The target is the N-acetylmuramic acid-specific EIIBC component of the PTS sugar uptake system in Enterobacteriaceae, and the sequence shown may cover just one domain of it. The site combines exposed strand backbone, available for hydrogen bonding, with neighbouring helices that offer both charged and nonpolar side chains.

Target sequence: MDKTAALASDILRGIGGEQNILRLENCMTRVRVEVQDDSQLDIPRLKALPGVSGYVKQGEQHQLIVGPGKAAQVVDAMRVQIAAGGVKPDDAMARTKIRGESEV

The binder is a nanobody of 122 residues, with binding loops called CDR1, CDR2 and CDR3.

Starting design: QVQLQESGGGLVQAGGSLRLSCAKSGRTSHIFGSGWFRQAPGKEREFVAAIWKIGDSTNYADSVKGRFTILRDKGMNTAYLQMNSLEPEDTAVYYCAALTRITRDVDDFDFWGQGTQVTVSS

Backbone model:
């Protein structure tokens, strides 16, 4: 996994997963995110990530400073990862085990 | 660019059912939501239903809850609107919309189809 994809994955986890996202965008230097539930953000974890040089909150927007030209690459990687996770094969994997899951 | 083409519209009796389809083409790999809107003559376009890639969740207008169901394929390339218990008040041009921004806001749909007529006779 390249460094940009690893950073994108780590940011997704640190903001509470894709299901916590209300809006995700970037400027030249920053990944900008609005979330449903601020309490799911692990800000100390996010600030410690390799490639993240800072964190700022402006209004409802959480901002991770990643540097010039990097922010778009990171958001593009996050976009790809979010798109790939829409219907996960884990439902199929989960059904290969004997469980008490009720049939619907 | 994303192009959208609706199909499945037509004339149906009150109480009947109809399924609309929305085929998307062009740059479809980054579609994060599909939506349906409608516009009756002399009225403003109104939201009907949306399905979001993020959270795999749905939203419906109050006027269609329990009667309409929005569905999608795995890749968001095709969306459907299953319309049951149709009423004359559902008569409108139905528009498919696509969201390519990473949001879950019905106001952010950025690509639109040309519309398909649904007419519900009493």
């Amino acid at each position: 996994m390249d460094k940009t994809a690893a950073l994108a994955s780590d940011i997704l986890r640190g903001i509470g997963g894709e299901q916590n996202i209300l809006r995700l965008e970037n400027c030249m230097t920053r990944v900008r995110v609005e979330v449903q539930d601020d309490s799911q953000l692990d800000i100390p974890r996010l600030k410690a990530l390799p490639g993240v040089s800072g964190y700022v909150k402006q209004g409802e927007q959480h901002q991770l400073i990643v540097g010039p030209g990097k922010a778009a690459q990171v958001v593009d990687a996050m976009r790809v990862q979010i798109a790939a996770g829409g219907v996960k094969p884990d439902d199929a994997m989960a059904r290969t085990k004997i469980r008490g899951e009720s049939e619907v | 660019q994303v192009q959208l083409q609706e199909s499945g519209g037509g004339l149906v009796q009150a109480g009947g059912s109809l399924r609309l389809s929305c085929a998307k083409s062009g740059r479809t790999s980054h579609i994060f939501g599909s939506g349906w809107f409608r516009q009756a003559p002399g009225k403003e376009r109104e939201f009907v239903a949306a399905i979001w890639k993020i959270g795999d969740s749905t939203n419906y207008a109050d006027s269609v809850k329990g009667r309409f169901t929005i569905l999608r394929d795995k890749g968001m390339n095709t969306a459907y609107l299953q319309m049951n218990s149709l009423e004359p008040e559902d008569t409108a041009v139905y528009y498919c919309a696509a969201l390519t921004r990473i949001t879950r806001d019905v106001d952010d749909f950025d690509f639109w189809g040309q519309g398909t007529q649904v007419t519900v006779s009493s």

All structures and binding outcomes here are computed predictions, with nothing measured in the lab. Numbering runs sequentially along each chain and follows no antibody scheme. Each round is compared with the baseline, meaning the best design so far.

## Round 1

What happens with S29E in CDR1 and D108E in CDR3?

Prediction: Binding is essentially unchanged, and the starting design remains the baseline. Binder residue 29 only grazes target Ala83, as serine or as glutamate. The binder's Glu108 keeps the salt bridge that aspartate makes with target Arg23, suggesting that either acid can serve. The pose shifts, bringing binder Ile54 against target Gln19 while binder His30 loses its packing with target Arg79.

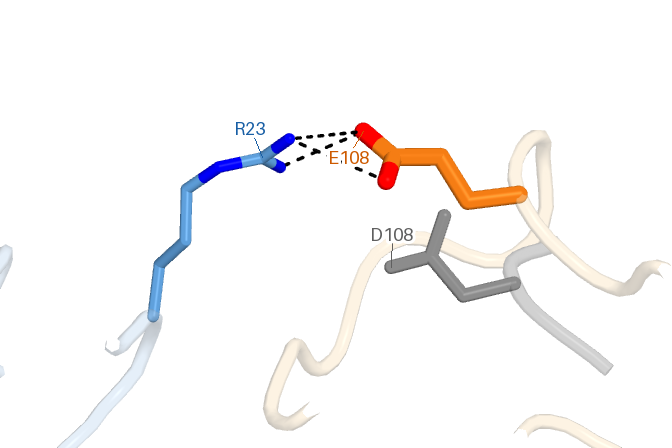
D108E beside target Arg23, with the old side chain in gray, the new one in orange and target residues in blue. Throughout, dashed lines are the polar contacts of just the one model drawn; some don't hold up in repeat predictions, and the text doesn't count them.

## Round 2

How does the design fare with S29M and F32W, both in CDR1?

Prediction: The effect is negative, and neither substitution is kept. In the baseline, binder Phe32 rests against target Arg79, Ile82 and Ala83, while binder Ser29 is peripheral. The variant cannot be placed reliably on the target. Tryptophan may be too bulky for this helical patch, though the methionine could also contribute.

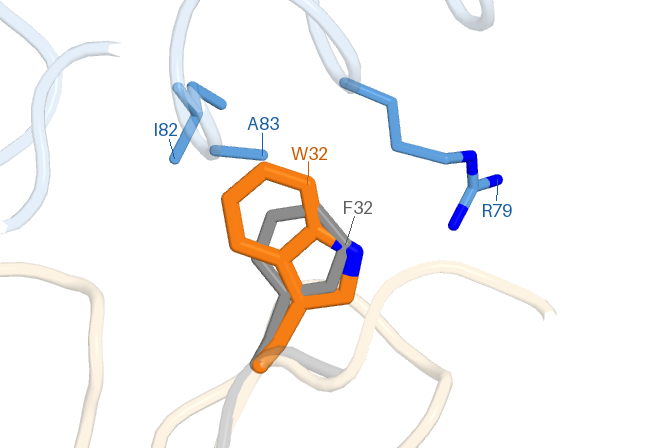
F32W overlaid on the earlier pose, with target Arg79, Ile82 and Ala83.

## Round 3

What do D56H in CDR2 and T103V in CDR3 do together?

Prediction: They reduce predicted binding and are dropped. Binder Asp56 has no steady partner in the baseline, whereas binder Thr103 lies against target Arg23. Valine keeps threonine's shape but removes its hydroxyl, which may matter beside a polar strand. With no dependable pose for the variant, the blame cannot be divided.

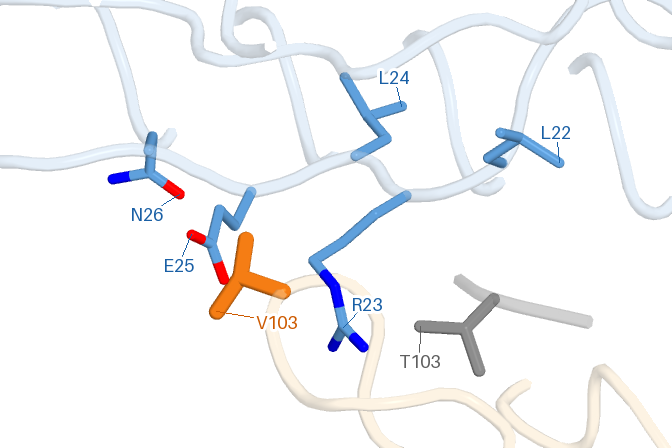
T103V superimposed on the earlier pose, along target Leu22 to Asn26.

## Round 4

What is the effect of K53W alone, in CDR2?

Prediction: Binding is reduced, so lysine stays. The binder's Lys53 lies against target Ala83 and donates a hydrogen bond to its backbone. With tryptophan, no clear binding arrangement emerges. A rigid double ring may fit poorly where a flexible chain meets the end of the helix.

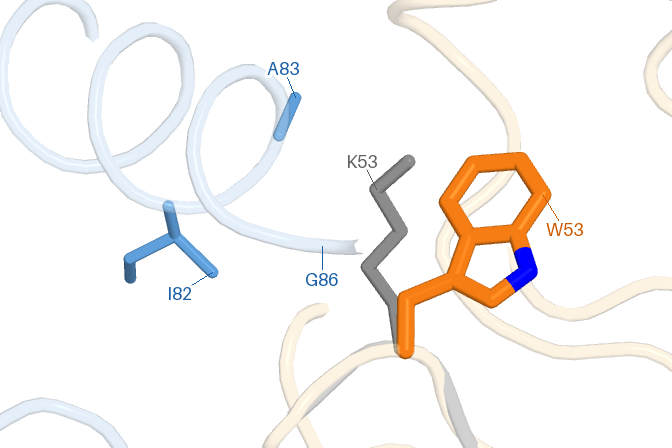
K53W placed on the earlier pose, near target Ile82, Ala83 and Gly86.

## Round 5

What comes of changing all three loops with H30Y, K53S and T103I?

Prediction: The effect is negative, and the baseline stands. The binder's original His30, Lys53 and Thr103 touch target Arg79, Ala83 and Arg23, respectively. The substitutions enlarge a ring, shorten a long chain and remove a hydroxyl all at once. The resulting pose is uncertain, and no single cause can be identified.

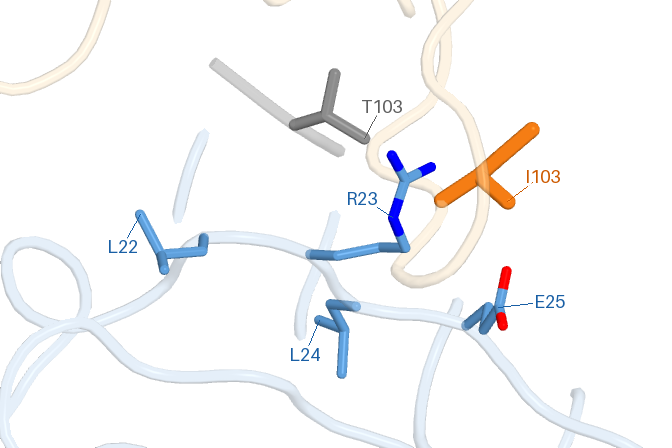
T103I overlaid on the earlier pose, beside target Leu22 to Glu25.

## Round 6

How does the design respond to I54V in CDR2?

Prediction: Binding is reduced, and isoleucine is retained. Binder Ile54 makes a nonpolar contact with target Ile82 in the baseline, but the valine variant has no well-defined placement. Valine is just one carbon smaller, so the starting interface may depend on that extra reach.

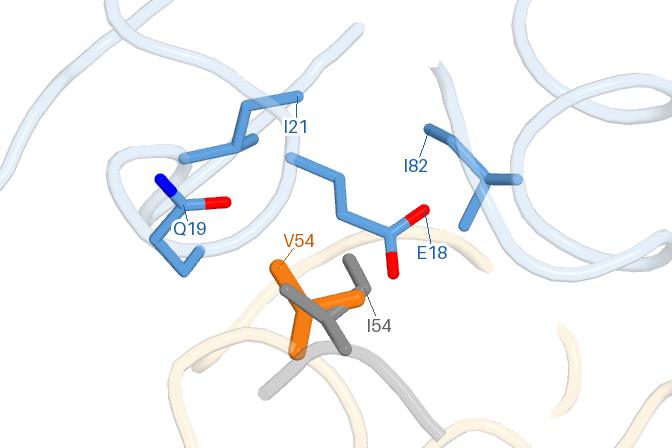
I54V with target Glu18, Gln19, Ile21 and Ile82.

## Round 7

What does F32Q do in CDR1?

Prediction: It has a negative effect and is set aside. Glutamine puts a polar amide where the binder's phenyl ring covers target Arg79, Ile82 and Ala83, and the complex is no longer modelled with confidence. The likely reason is that this patch prefers a nonpolar partner.

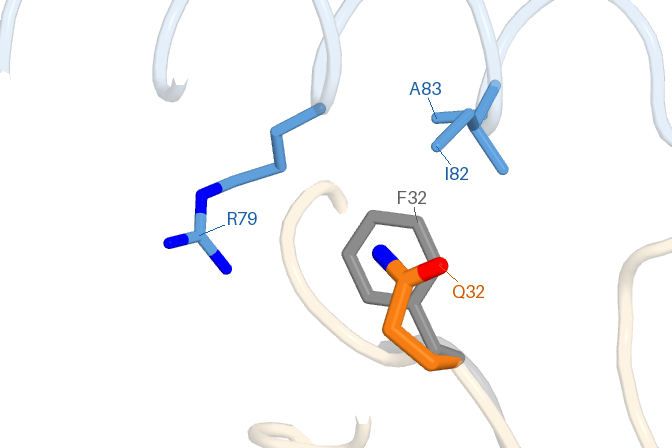
F32Q superimposed on the earlier pose, facing target Arg79, Ile82 and Ala83.

## Round 8

Where does pairing S29R in CDR1 with K53N in CDR2 lead?

Prediction: Binding is reduced, and the pair is discarded. Binder Ser29 merely brushes target Ala83 in the baseline, while binder Lys53 hydrogen bonds to it. Asparagine may be too short to replace lysine, or the new arginine may be unwelcome. The variant's placement is too uncertain to tell.

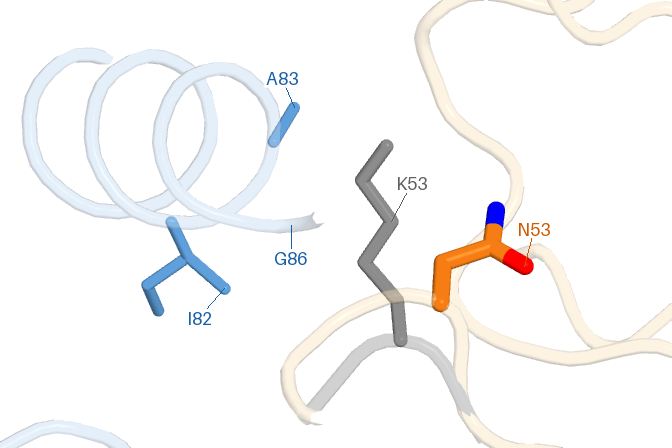
K53N set on the earlier pose, with target Ile82, Ala83 and Gly86.

## Round 9

How does F32L in CDR1 compare with the baseline?

Prediction: The effect is negative, so phenylalanine stays. Leucine is hydrophobic, yet it yields no reliable pose. Taken with glutamine and, less cleanly, tryptophan, this suggests that target Arg79, Ile82 and Ala83 suit the particular size and flat face of a phenyl ring.

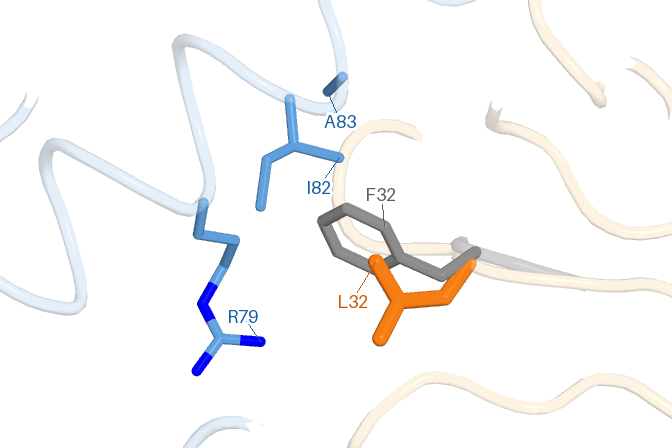
F32L overlaid on the earlier pose, next to target Arg79, Ile82 and Ala83.

## Round 10

What happens when K53W in CDR2 joins I102V and T103S in CDR3?

Prediction: Binding is reduced, and none is carried forward. In the baseline, binder Ile102 pairs its backbone with target Leu24 and nestles among target Leu24, Arg79 and Ile82, while binder Thr103 leans on target Arg23. The variant gives no trustworthy contacts to compare. Since K53W is unfavorable alone, this says little about trimming the two CDR3 side chains.

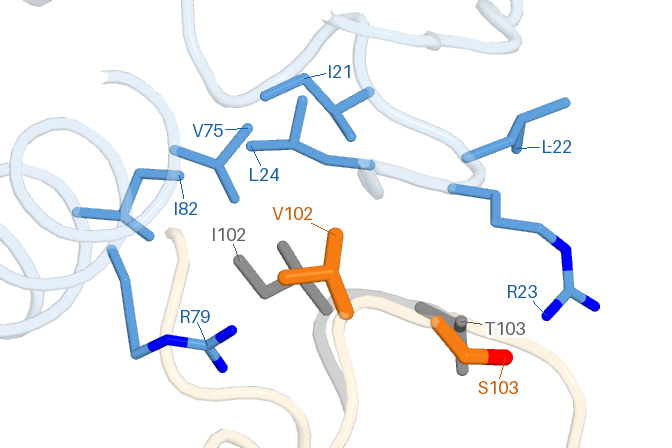
I102V and T103S on the earlier pose, with target residues including Leu22, Arg23, Leu24, Arg79 and Ile82.

## Round 11

What is the combined effect of I54T and D56N in CDR2 and D108E in CDR3?

Prediction: It is negative, leaving the baseline in place. Threonine makes binder residue 54 smaller and more polar where isoleucine meets target Ile82, and the pose becomes unreliable. That substitution is a plausible cause, given the result for I54V and the tolerance of D108E in round 1. Removing the charge at binder position 56 remains another possibility.

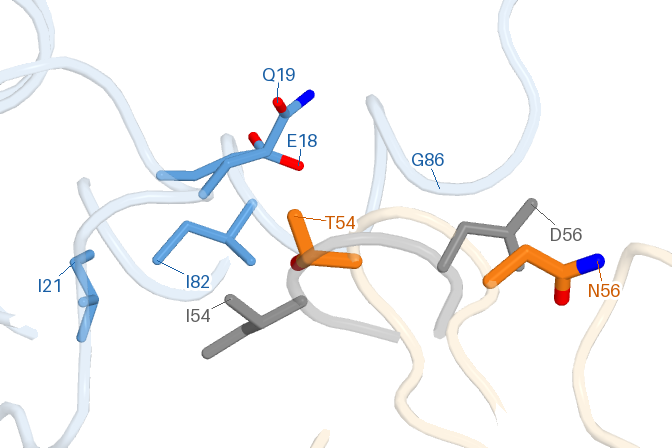
I54T and D56N superimposed on the earlier pose, near target Glu18, Gln19, Ile21, Ile82 and Gly86.

## Round 12

What follows from I102Y in CDR3?

Prediction: Binding is reduced, and isoleucine remains. Binder Ile102 sits between the target's strand at Leu24 and its helix at Arg79 and Ile82. Tyrosine produces no convincing complex. Its long ring may crowd this space and disturb the backbone hydrogen bond to target Leu24.

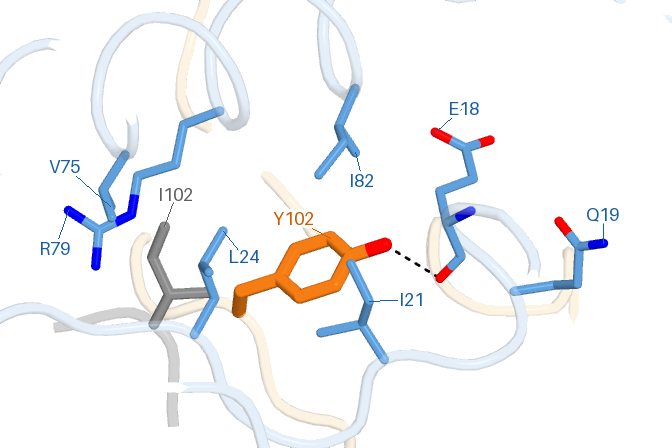
I102Y among target residues including Ile21, Leu24, Val75, Arg79 and Ile82.

## Round 13

How do I51F and D56S in CDR2 fare alongside T103S in CDR3?

Prediction: Binding is greatly improved, and all three enter the new baseline. Binder residue 51 has no steady target contact before or after. Binder Ser56 now grazes target Glu18, and binder Ser103 only brushes target Leu22 and Arg23, in place of threonine's packing on Arg23. The backbone of binder Gly55 gains a hydrogen bond to target Glu18. Meanwhile, binder Lys53 loses its hydrogen bond to target Ala83, and binder Ile54 leaves target Ile82.

Removing the negative charge of binder Asp56 may let CDR2 approach the acidic target Glu18, and the new phenylalanine could reshape the loop from within. No substitution is isolated, so the credit belongs to the set.

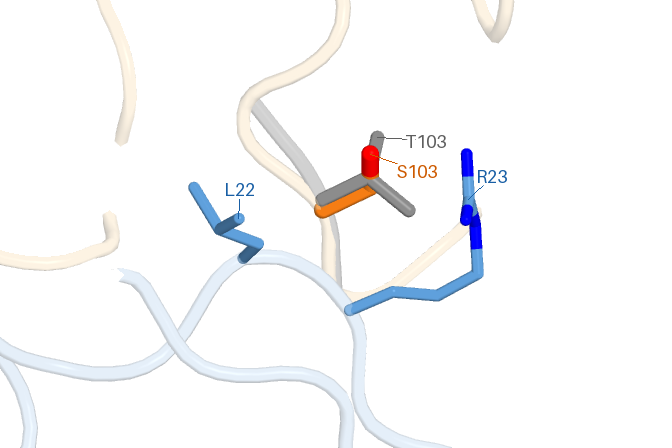
T103S beside target Leu22 and Arg23.

## Round 14

What does I102V in CDR3 do on its own?

Prediction: It reduces predicted binding and is not kept. Binder Val102 preserves the backbone bond to target Leu24 and the packing with target Leu24 and Arg79, and it adds contact with target Ile82. The pose shifts, however: binder Lys53 regains its bond to target Ala83, while binder Gly55 loses its bond to target Glu18. The smaller side chain may seat the nanobody in a way that costs the more useful bond.

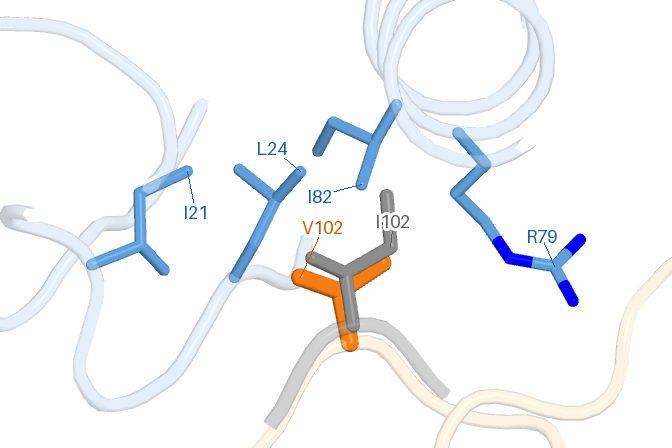
I102V with target Ile21, Leu24, Arg79 and Ile82, the old binder overlaid on the new pose.

## Round 15

What happens with the neighbouring CDR3 substitutions S103I and R104L?

Prediction: The effect is strongly negative, and both are rejected. In the baseline, binder Arg104 hydrogen bonds to the backbone of target Gln19 and Ile21, and its own backbone pairs with target Leu22. Leucine's side chain cannot donate such bonds, which may explain why the variant finds no settled pose. Replacing the binder's small Ser103 with isoleucine could also crowd the strand.

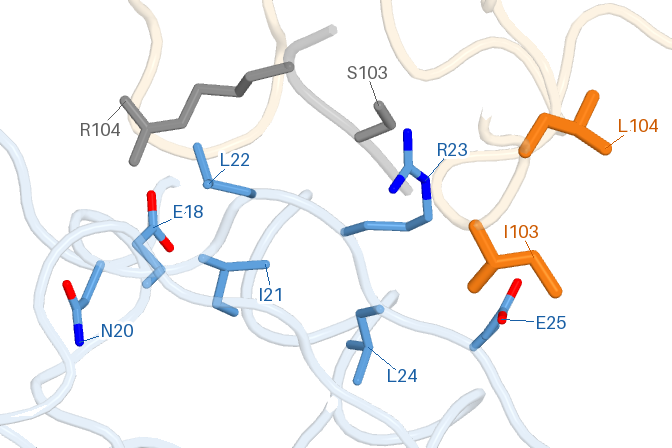
S103I and R104L placed on the earlier pose, along target Glu18 and Asn20 to Glu25.

## Round 16

What comes of K53L in CDR2 together with D105R in CDR3?

Prediction: Binding is improved, and both join the baseline. In a shifted pose, binder Leu53 extends lysine's contact with target Ala83 to target Gly86 and Val87, a surface suited to a nonpolar side chain. Binder residue 105 gives up its salt bridge to target Arg23 and forms one with target Glu34. The new arginine also lies against target Arg23 despite their like charges. The added contacts appear to outweigh that repulsion, although each substitution's share is unknown.

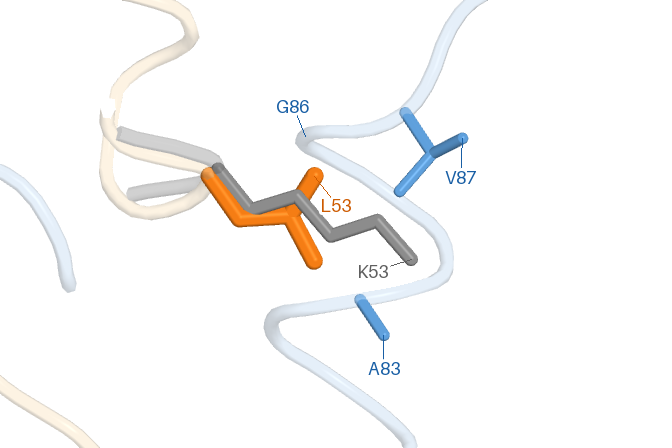
K53L with target Ala83, Gly86 and Val87, the old binder superimposed on the new pose.

## Round 17

How does the design respond to H30L in CDR1?

Prediction: The effect is positive, and leucine is carried forward. Binder His30 rests against target Arg79, whereas Leu30 hydrogen bonds to that residue through its backbone as the pose shifts. The leucine side chain may therefore help indirectly, by letting CDR1 settle differently against the helix.

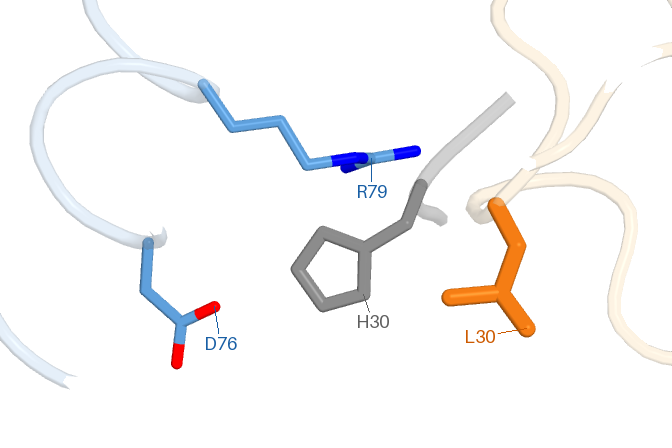
H30L near target Asp76 and Arg79.

## Round 18

What do L30S in CDR1 and D108N in CDR3 do together?

Prediction: Binding is sharply reduced, and neither is adopted. The pose shifts, but binder Ser30 retains the backbone bond to target Arg79. Binder Asn108 only skims target Arg23, where aspartate forms a salt bridge. Losing that charge is the likelier cause, consistent with glutamate being tolerated in round 1, though losing leucine may also count.

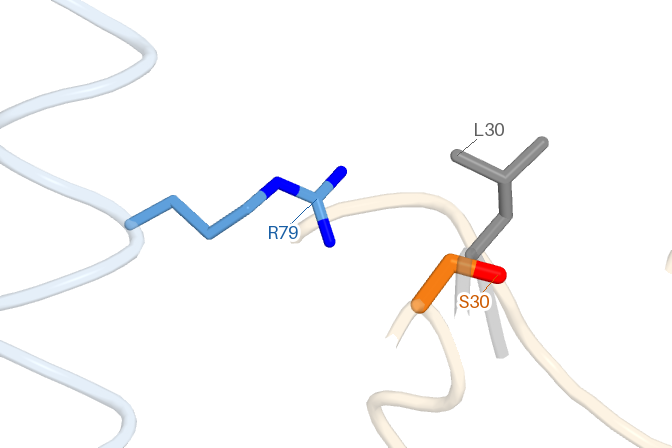
L30S beside target Arg79.

## The resulting design

The best design overall is the one from round 17, carrying H30L, I51F, K53L, D56S, T103S and D105R. Its predicted binding is greatly improved over the start, and its interface is modelled with confidence.

Final design: QVQLQESGGGLVQAGGSLRLSCAKSGRTSLIFGSGWFRQAPGKEREFVAAFWLIGSSTNYADSVKGRFTILRDKGMNTAYLQMNSLEPEDTAVYYCAALTRISRRVDDFDFWGQGTQVTVSS

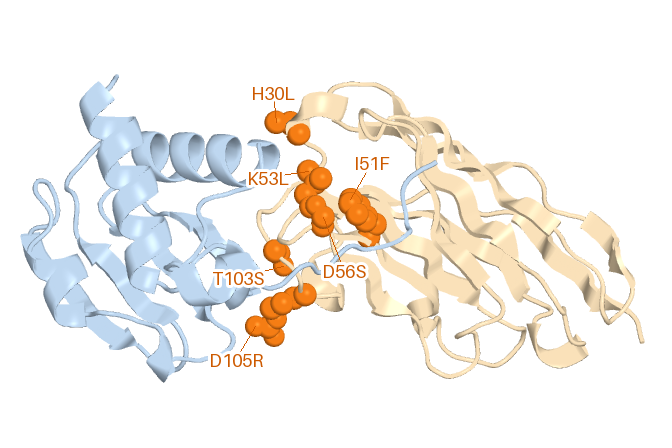
The whole final complex, with the target in pale blue, the binder in pale orange and side chains that differ from the start as orange spheres.

## What does this target want from a binder?

The predictions favor a CDR3 that hydrogen bonds along the target's backbone. Binder Ile102 pairs with target Leu24, binder Ser103 bonds to target Leu22, and binder Arg104 engages target Gln19, Ile21 and Leu22. Isoleucine is preferred over both valine and tyrosine at binder position 102. Every variant with a nonpolar residue at 103 or 104 fares worse, though always with other substitutions present.

Charge pairs surround this stretch. Binder Asp107 and Asp108 form salt bridges with target Arg23, while binder Arg101 and Arg105 reach target Glu25 and Glu34, respectively. The results favor keeping an acid at binder position 108, and positive charge near target Arg23 appears acceptable when an acidic partner is within reach.

Along the target helix bearing Arg79, Ile82 and Ala83, the predictions favor phenylalanine at binder position 32 and leucine at 30. Leucine also appears to suit position 53, where tryptophan reduces predicted binding. Elsewhere in CDR2, binder Ile54 ends up against target Ile21 and binder Gly55 bonds to target Glu18, perhaps helped by a small, neutral residue at 56. The changes to avoid, by these predictions, are replacing the binder's Phe32, shortening its Ile54 or Ile102, and stripping CDR3 of the polar groups that meet the target's backbone.